# Mutating a minibinder against an ArsR-type protein

The target was an HTH arsR-type domain-containing protein from Verrucomicrobiota.

Target sequence: MQSVAPPQPTLWRTCRVLANPLRLQMFGLLLRRPGQTVSAVADHLHQPLALTSLYLRALEARSLLTVRRTGRWVSYRPSPATEPSPSAGLLVALRAAFQHEAEPVETIFRLATAFTHPRRIELFRLLKTGPRKLGQLRAAAHISAWASLRHLKKLEARGFITRQEGLYAVAERTDGLGQELARLAAQ

Starting binder sequence: MSEFEDFLAFFERFAPRFRKDVESILGVSVSDEELKEILIEAYEAGEFEDMRYDFLEDELEEELQ

Predicted complex (target, then binder):
């Protein structure tokens, strides 16, 4: 079995799943009350059963939830944050955000949107190797000046990079979730 | 052709957000014609889906508020 799969293609997919407030509310509910059925989650959040099922499956597909099937009952619980897996650090950071942030859904959503696109991750990765000006970044990523500025503006707005006199650089972070997302984006 | 029609529907839905972004980046006001030219350039560069996704995320963020 090959042990090397590129970790970066999965980050933007995981971030797209996290970049949805209702999916985050479902995840947060299951952190507080693990082992809920689809119908219990739907009832608690006042959401349609079909939508709830779809969103729980999306979270499970990113290994943020595990599913248990006992007879005809389907229930979900948060994945363990203790195994040697690429998602363990993210799960620790997500649990900490739900426990300690005043507005965890908003906080997680905003940070996840930084890395919902492969090209934006590529720009961040380039900056991990040293500060760059716009022209260097757009040439390396083969995107227009406007698109480069949009991606960079979002990274800056989320606090992952800084800009000074046209020079872009990675920003240092003190929050666990931001640090873990930056670590995953750099891989 | 239907890809271009999706592009036009995107412009109709998100023109105020697109204008706000462009004017913020450029530091000046732009006409409707200039805005269309910038959007067409982004479309021809294959950047349409990135913009659409980002603006949909902005809508979701507003719902949090």
């Amino acid at each position: 079995m090959q042990s090397v799969a590129p970790p970066q293609p999965t980050l933007w997919r995981t971030c797209r799943v996290l970049a949805n407030p209702l999916r985050l509310q479902m995840f947060g509910l299951l952190l507080r009350r693990p082992g809920q059925t689809v119908s219990a989650v739907a009832d608690h959040l006042h959401q349609p059963l079909a939508l709830t099922s779809l969103y729980l499956r999306a979270l499970e597909a990113r290994s943020l939830l595990t599913v248990r099937r006992t007879g005809r009952w389907v229930s979900y619980r948060p994945s363990p944050a203790t195994e040697p897996s690429p998602s363990a650090g993210l799960l620790v950071a997500l649990r900490a955000a739900f426990q300690h942030e005043a507005e965890p859904v908003e906080t997680i959503f905003r940070l996840a949107t930084a890395f919902t696109h492969p090209r934006r991750i590529e720009l961040f990765r380039l900056l991990k190797t040293g500060p760059r000006k716009l022209g260097q970044l757009r040439a390396a990523a083969h995107i227009s000046a406007w698109a480069s500025l949009r991606h960079l503006k979002k990274l800056e707005a989320r606090g992952f990079i800084t800009r000074q006199e046209g020079l872009y650089a990675v920003a240092e972070r003190t929050d666990g979730l931001g640090q873990e997302l930056a670590r995953l984006a750099a891989q | 052709m239907s890809e271009f029609e999706d592009f036009l529907a995107f412009f109709e839905r998100f023109a105020p957000r697109f204008r706000k972004d462009v004017e913020s980046i450029l530091g000046v006001s732009v006409s409707d014609e200039e805005l269309k030219e910038i959007l067409i350039e982004a479309y021809e560069a294959g950047e349409f889906e990135d913009m659409r996704y980002d603006f949909l995320e902005d809508e979701l963020e507003e719902e949090l508020q």

All structures and binding effects described here came from computation rather than measurement.

## Mutant 1

The first mutant had leucine in place of Glu47 and isoleucine in place of Leu64, both in binder helix 3. Its parent, the starting design, had no reliable placement on the target, and hence no assignable contacts. One would expect this mutant to bind more weakly than the parent. It could not be placed either, leaving the loss unexplained, and was discarded.

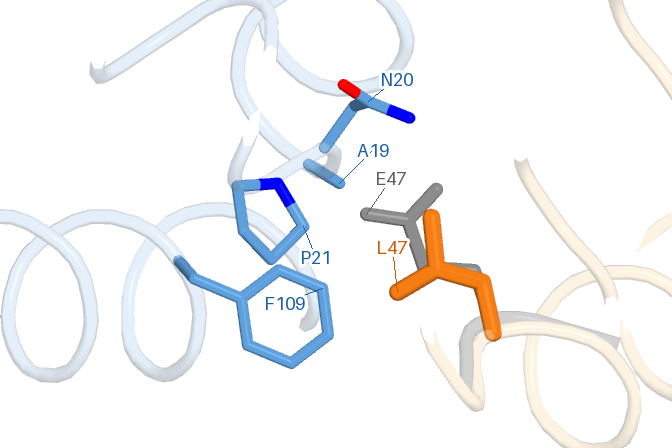
Leucine (orange) in place of Glu47 (gray), near target Pro21 and Phe109 (blue), with the parent overlaid on the mutant's pose. Throughout, dashed lines are the polar contacts of just the one model drawn; the text follows the consensus of the predictions, so the two can differ.

## Mutant 2

Binder helix 1 received glutamate in place of Asp21 and leucine in place of Val22; helix 3 received histidine in place of Glu47 and tryptophan in place of Met51. The original contacts were unknown. For these mutations, the predicted binding verdict was unfavorable. No dependable complex emerged to suggest why, and the parent was retained.

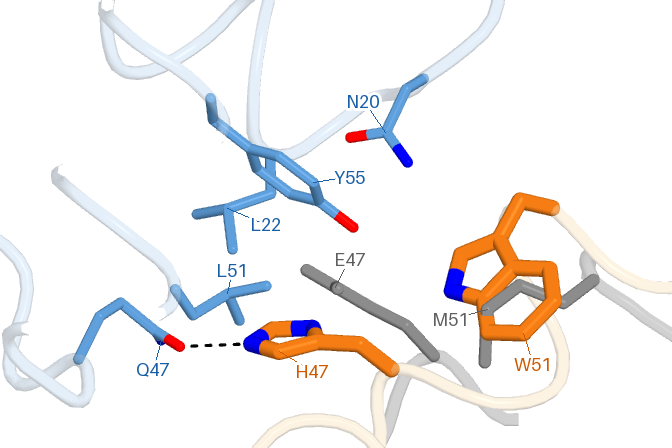
Histidine and tryptophan in place of Glu47 and Met51, near target Leu22 and Tyr55, with the parent overlaid on the mutant's pose.

## Mutant 3

This mutant carried glutamine in place of Ser24 (helix 1) and tryptophan in place of Asp54 (helix 3), neither position having known partners. Its predicted affinity roughly equaled the parent's. Trp54 lay against target His117, Trp146, Ala147, Arg150 and His151, while Gln24 made no lasting contact. The broad aromatic contact apparently brought no net gain, and neither mutation was kept.

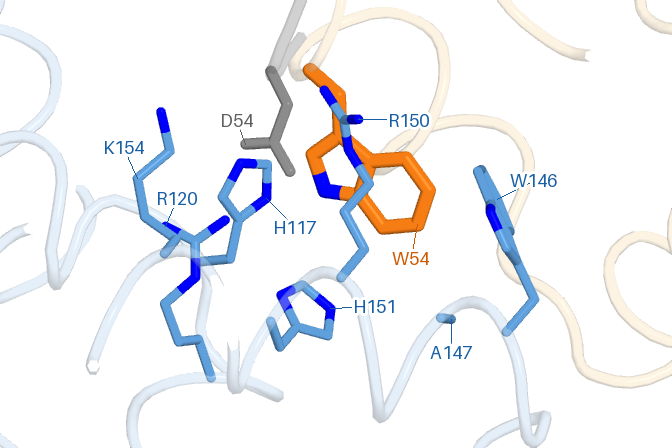
Tryptophan in place of Asp54, near target His117, Trp146 and Arg150.

## Mutant 4

Helix 3 took aspartate in place of both Leu60 and Glu61, whose contacts were undefined. One would expect weaker binding than the parent's. The mutant's placement stayed uncertain, although aspartate's low helix propensity may have contributed. It was set aside.

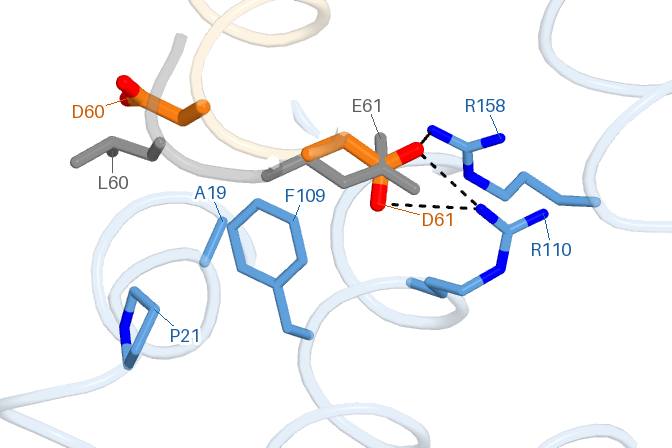
Aspartates in place of Leu60 and Glu61, near target Phe109, Arg110 and Arg158.

## Mutant 5

Next came valine in place of Ala42 (helix 2) and glutamate in place of Asp50 (helix 3), again without known parental contacts. The computed binding verdict was favorable. The binder now adopted a defined position, with Val42 against target Trp146, and Glu50 touching target His117 and hydrogen-bonding to His151. Added nonpolar surface, the longer acid's reach, or both may have helped. This mutant became the parent.

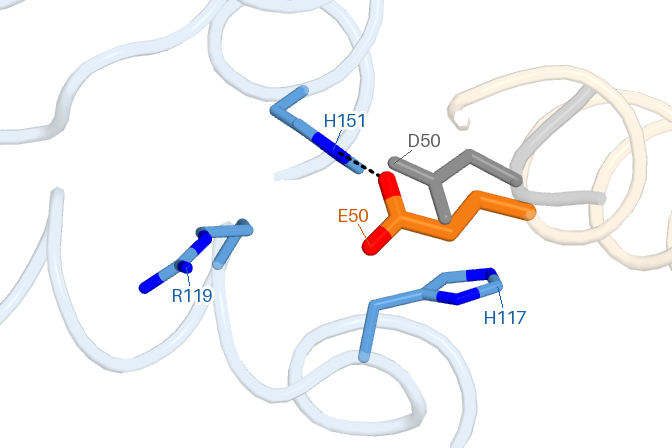
Glutamate in place of Asp50, near target His117 and His151.

## Mutant 6

Phenylalanine was put in place of Asp21, which had formed a salt bridge with target Lys153, and glutamate in place of Leu60, which had rested against target Phe109. The predicted affinity trailed the parent's by a wide margin. The binder lost its defined position, perhaps because this interface could not spare a salt bridge and a hydrophobic contact together. The parent stood.

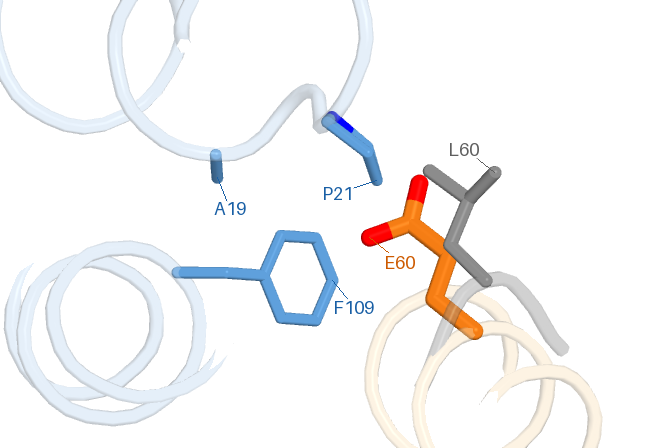
Glutamate in place of Leu60, near target Pro21 and Phe109, with the mutant overlaid on the parent's pose.

## Mutant 7

Helix 3 received leucine in place of Glu57 and methionine in place of Leu64. Glu57 had touched target Thr113, hydrogen-bonded to Thr116 and paired with Lys154; Leu64 had met target Pro21, Glu106 and Phe109. One would expect this mutant to bind more tightly than the parent.

Leu57 contacted both threonines plus target Ala19 and Phe109, while Met64 added target Val105. Elsewhere, binder Tyr53 gained target Thr116, and binder Asp54 lost its packing against target Arg150. Wider nonpolar coverage probably outweighed the lost polar bonds. Both mutations were carried forward.

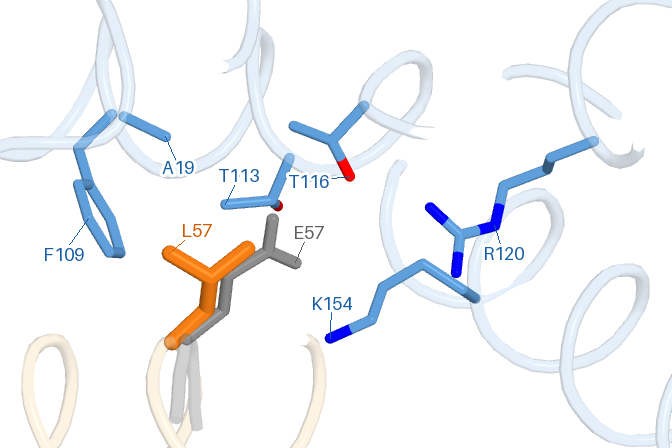
Leucine in place of Glu57, near target Phe109, Thr113 and Thr116.

## Mutant 8

This mutant combined methionine in place of Ile25, leucine in place of Glu41, tyrosine in place of Glu47 and glutamate in place of Tyr53. Ile25 (helix 1) had contacted target Trp146 and Leu149, and Glu41 (helix 2) had grazed that tryptophan. In helix 3, Glu47 had touched target Ala147 and paired with Arg119, while Tyr53 had lain against target Arg16, Thr116 and His117.

The predicted binding verdict was strongly unfavorable. No reliable complex remained. Losing the salt bridge or the aromatic contact could have been responsible, but neither was tested alone. None of the mutations was kept.

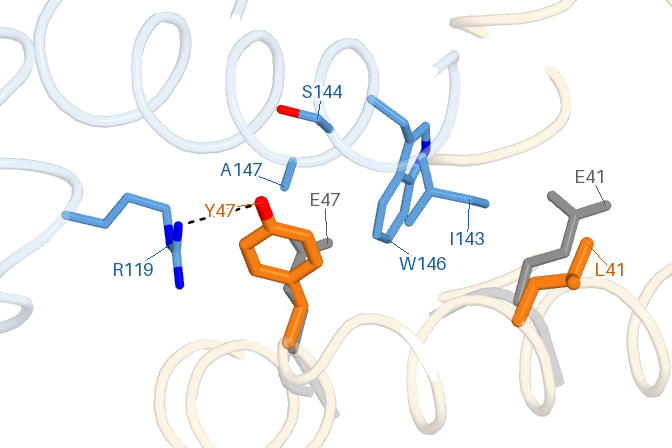
Tyrosine and leucine in place of Glu47 and Glu41, near target Arg119 and Trp146.

## Mutant 9

Phenylalanine in place of Asp21 returned, now with alanine in place of Glu63 (helix 3). Asp21 had paired with target Lys153; Glu63 had no regular partner. The modelled affinity exceeded the parent's. Phe21 nestled among target Trp146, Leu149, Arg150 and Lys153, and binder Glu50 gained a salt bridge to that arginine. The ring plausibly suited this patch of aromatic and aliphatic carbon, although Ala63, which stayed off the interface, might have stabilized its helix. Both were kept.

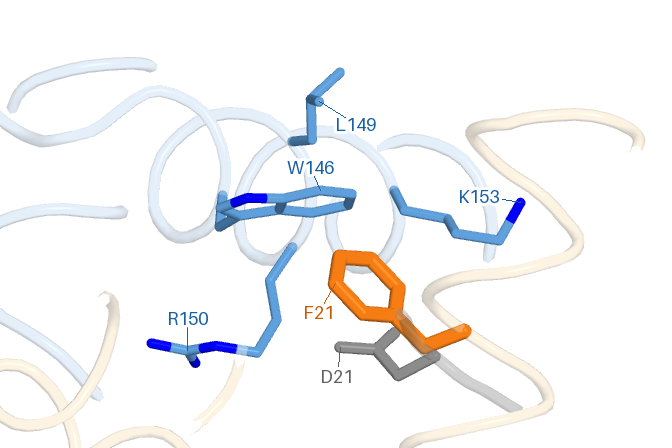
Phenylalanine in place of Asp21, near target Trp146, Leu149, Arg150 and Lys153.

## Mutant 10

The binder received threonine in place of Ser2, a noncontacting helix 1 residue, and glutamate in place of Leu60, which had touched target Phe109. One would expect tighter binding than the parent's. Thr2 stayed clear of the target, while Glu60 reached target Pro21 as well as Phe109, perhaps through its methylene groups. The mutant became the parent. It held both mutations rejected in mutant 6, suggesting that their effects depended on the surrounding sequence.

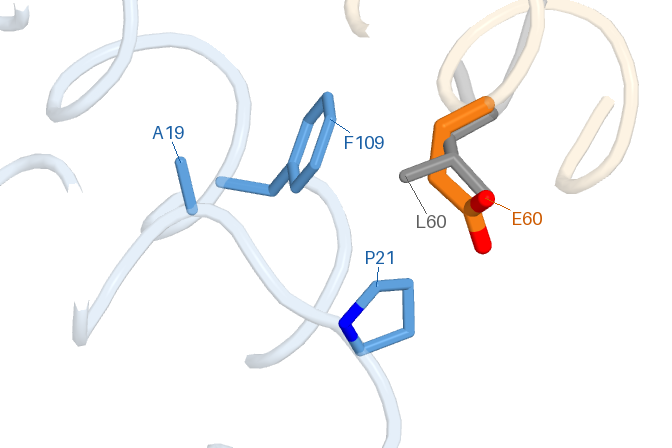
Glutamate in place of Leu60, near target Ala19, Pro21 and Phe109.

## Mutant 11

Helix 3 took aspartate in place of Glu50, serine in place of Tyr53, arginine in place of Glu60 and phenylalanine in place of Glu61. Glu50 had bonded to target His117, Arg150 and His151; Tyr53 had touched target Arg16 and His117; and Glu60 had met target Pro21 and Phe109. Glu61 had contacted target Phe109 and formed salt bridges with Arg110 and Arg158.

The computed binding verdict was sharply unfavorable. The binder could no longer be placed, plausibly because removing acids and adding arginine opposed this basic surface, though the lost tyrosine ring may also have mattered. The parent was retained.

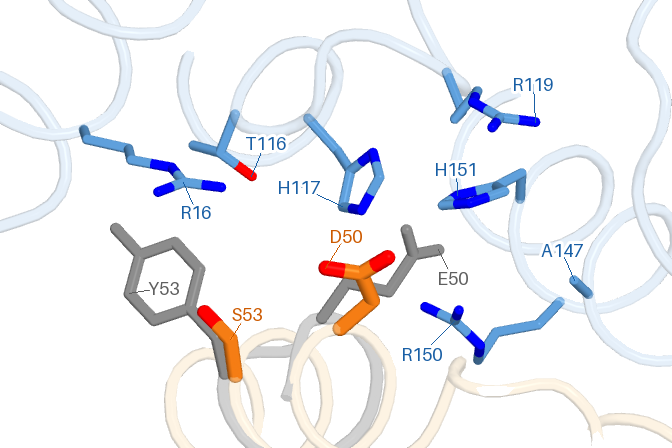
Aspartate and serine in place of Glu50 and Tyr53, near target Arg16, His117 and Arg150.

## Mutant 12

Helix 1 received glutamate in place of Phe4, lysine in place of Ala15 and valine in place of Ile25; helix 3 received phenylalanine in place of Met51. Of these, only Ile25 (against target Trp146 and Leu149) and Met51 (against target Arg150) had made persistent contacts. The predicted affinity surpassed the parent's.

Val25 kept the same partners, Phe51 added target Ala147, and Glu4 and Lys15 remained outside the interface. Binder Glu50 gained a salt bridge to target Arg16, and binder Phe55 reached target Arg150. Meanwhile, binder Glu41 and Val42 lost interactions with target Trp146, as did binder Leu57 with target Phe109. Aromatic packing around Arg150 may have helped, but no mutation was isolated. All were carried forward.

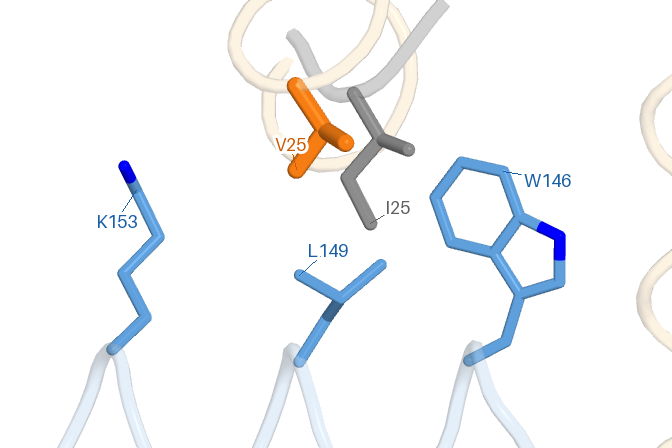
Valine in place of Ile25, near target Trp146 and Leu149.

## Mutant 13

This mutant had aspartate in place of Ser24, which had brushed target Lys153, and valine in place of Ile38 (helix 2), which had leaned on target Trp146. One would expect it to bind far more weakly than the parent. Asp24 formed a salt bridge with the lysine, Val38 still met the tryptophan, and binder Leu57 regained target Phe109. However, binder Glu50 lost its bridge to target Arg16 and its backbone hydrogen bond with target His117, which binder Asp54 also left. These losses may have outweighed the gains, and the parent stood.

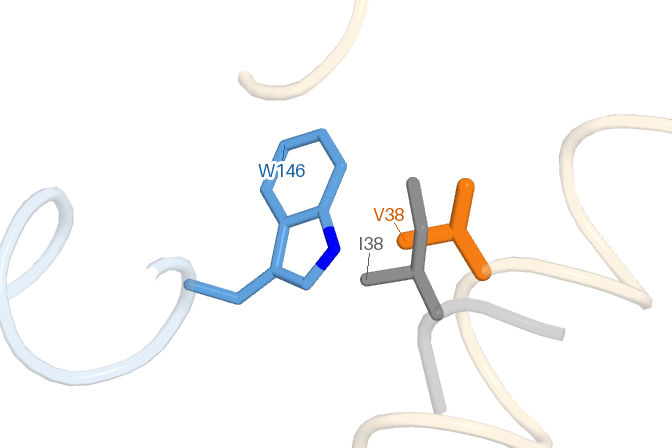
Valine in place of Ile38, near target Trp146.

## Mutant 14

Leucine went in place of Phe18 (helix 1) and methionine in place of Glu59 (helix 3), neither of which had consistently touched the target. The modelled binding verdict was strongly unfavorable. The new residues also lacked contacts, but the binder shifted, and its Phe21 left target Trp146, Leu149 and Lys153. Phe18 may have braced helix 1 from within the binder. The mutant was discarded.

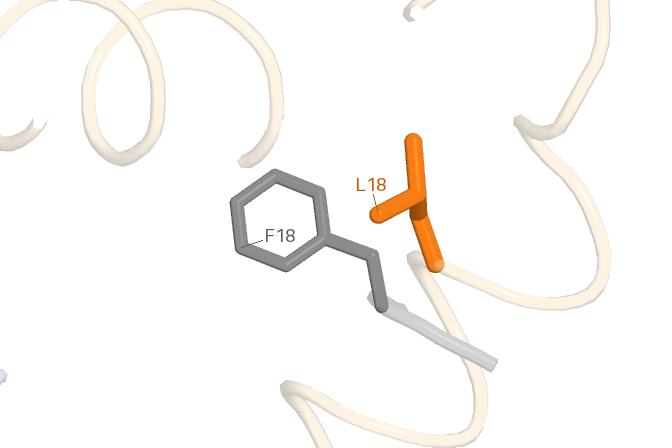
Leucine in place of Phe18, with the parent overlaid on the mutant's pose and no target residue close enough to draw.

## Mutant 15

Leucine in place of Phe18 was paired with aspartate in place of Ser24. Only the serine had reached the target, lightly, at Lys153. The predicted affinity fell far below the parent's. Leu18 stayed off the interface and Asp24 merely grazed the lysine, so the contacts did not explain the loss. Each mutation had appeared in another sharp decline, but neither was tested alone. The parent was retained.

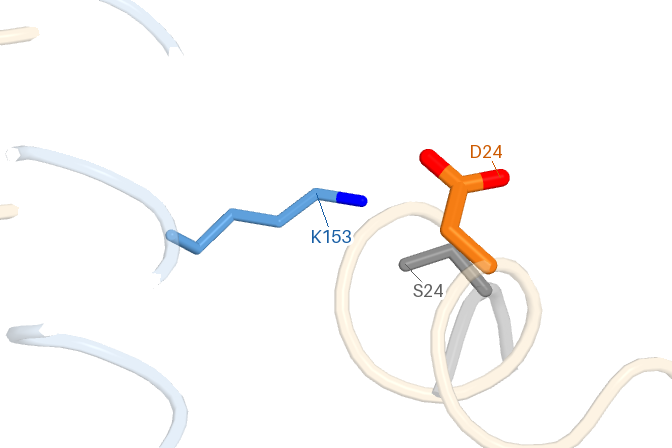
Aspartate in place of Ser24, near target Lys153.

## What the target wanted from a binder

The best design was mutant 12, which also carried the mutations of mutants 5, 7, 9 and 10. It was predicted to bind far better than the starting design, through a confidently modelled interface.

Final binder sequence: MTEEEDFLAFFERFKPRFRKFVESVLGVSVSDEELKEILIEVYEAGEFEEFRYDFLLDEEEEAMQ

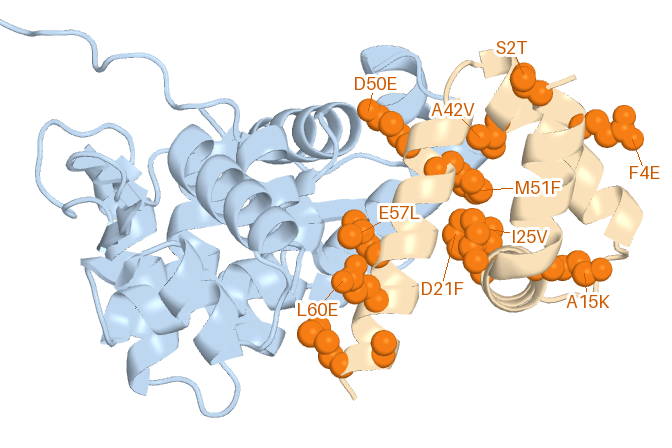
The final complex, with the target pale blue, the binder pale orange and side chains that differ from the start as orange spheres.

The predictions favored hydrophobic side chains around target Trp146, supplied by binder Phe21, Val22, Val25, Leu26 and Ile38. Along helix 3, they favored aromatic rings at positions 51 and 55 against target Arg150, and at 53 against target Arg16 and His117. Nonpolar Leu57 covered target Thr113 and Thr116, while binder Glu60 and Met64 lay over target Pro21 and Phe109.

The favored design also matched polar and basic residues with acids: Glu47 with target Ser144, Glu50 with target Arg16, Asp54 and Asp58 with target Arg150 and Lys154, and Glu61 with target Arg110 and Arg158.

The predictions argued against combinations that removed Tyr53 along with neighboring interface acids, shrank Phe18 or Ile38, or placed aspartate at position 24. Because every mutant carried several changes, these preferences applied most securely to combinations rather than to single residues.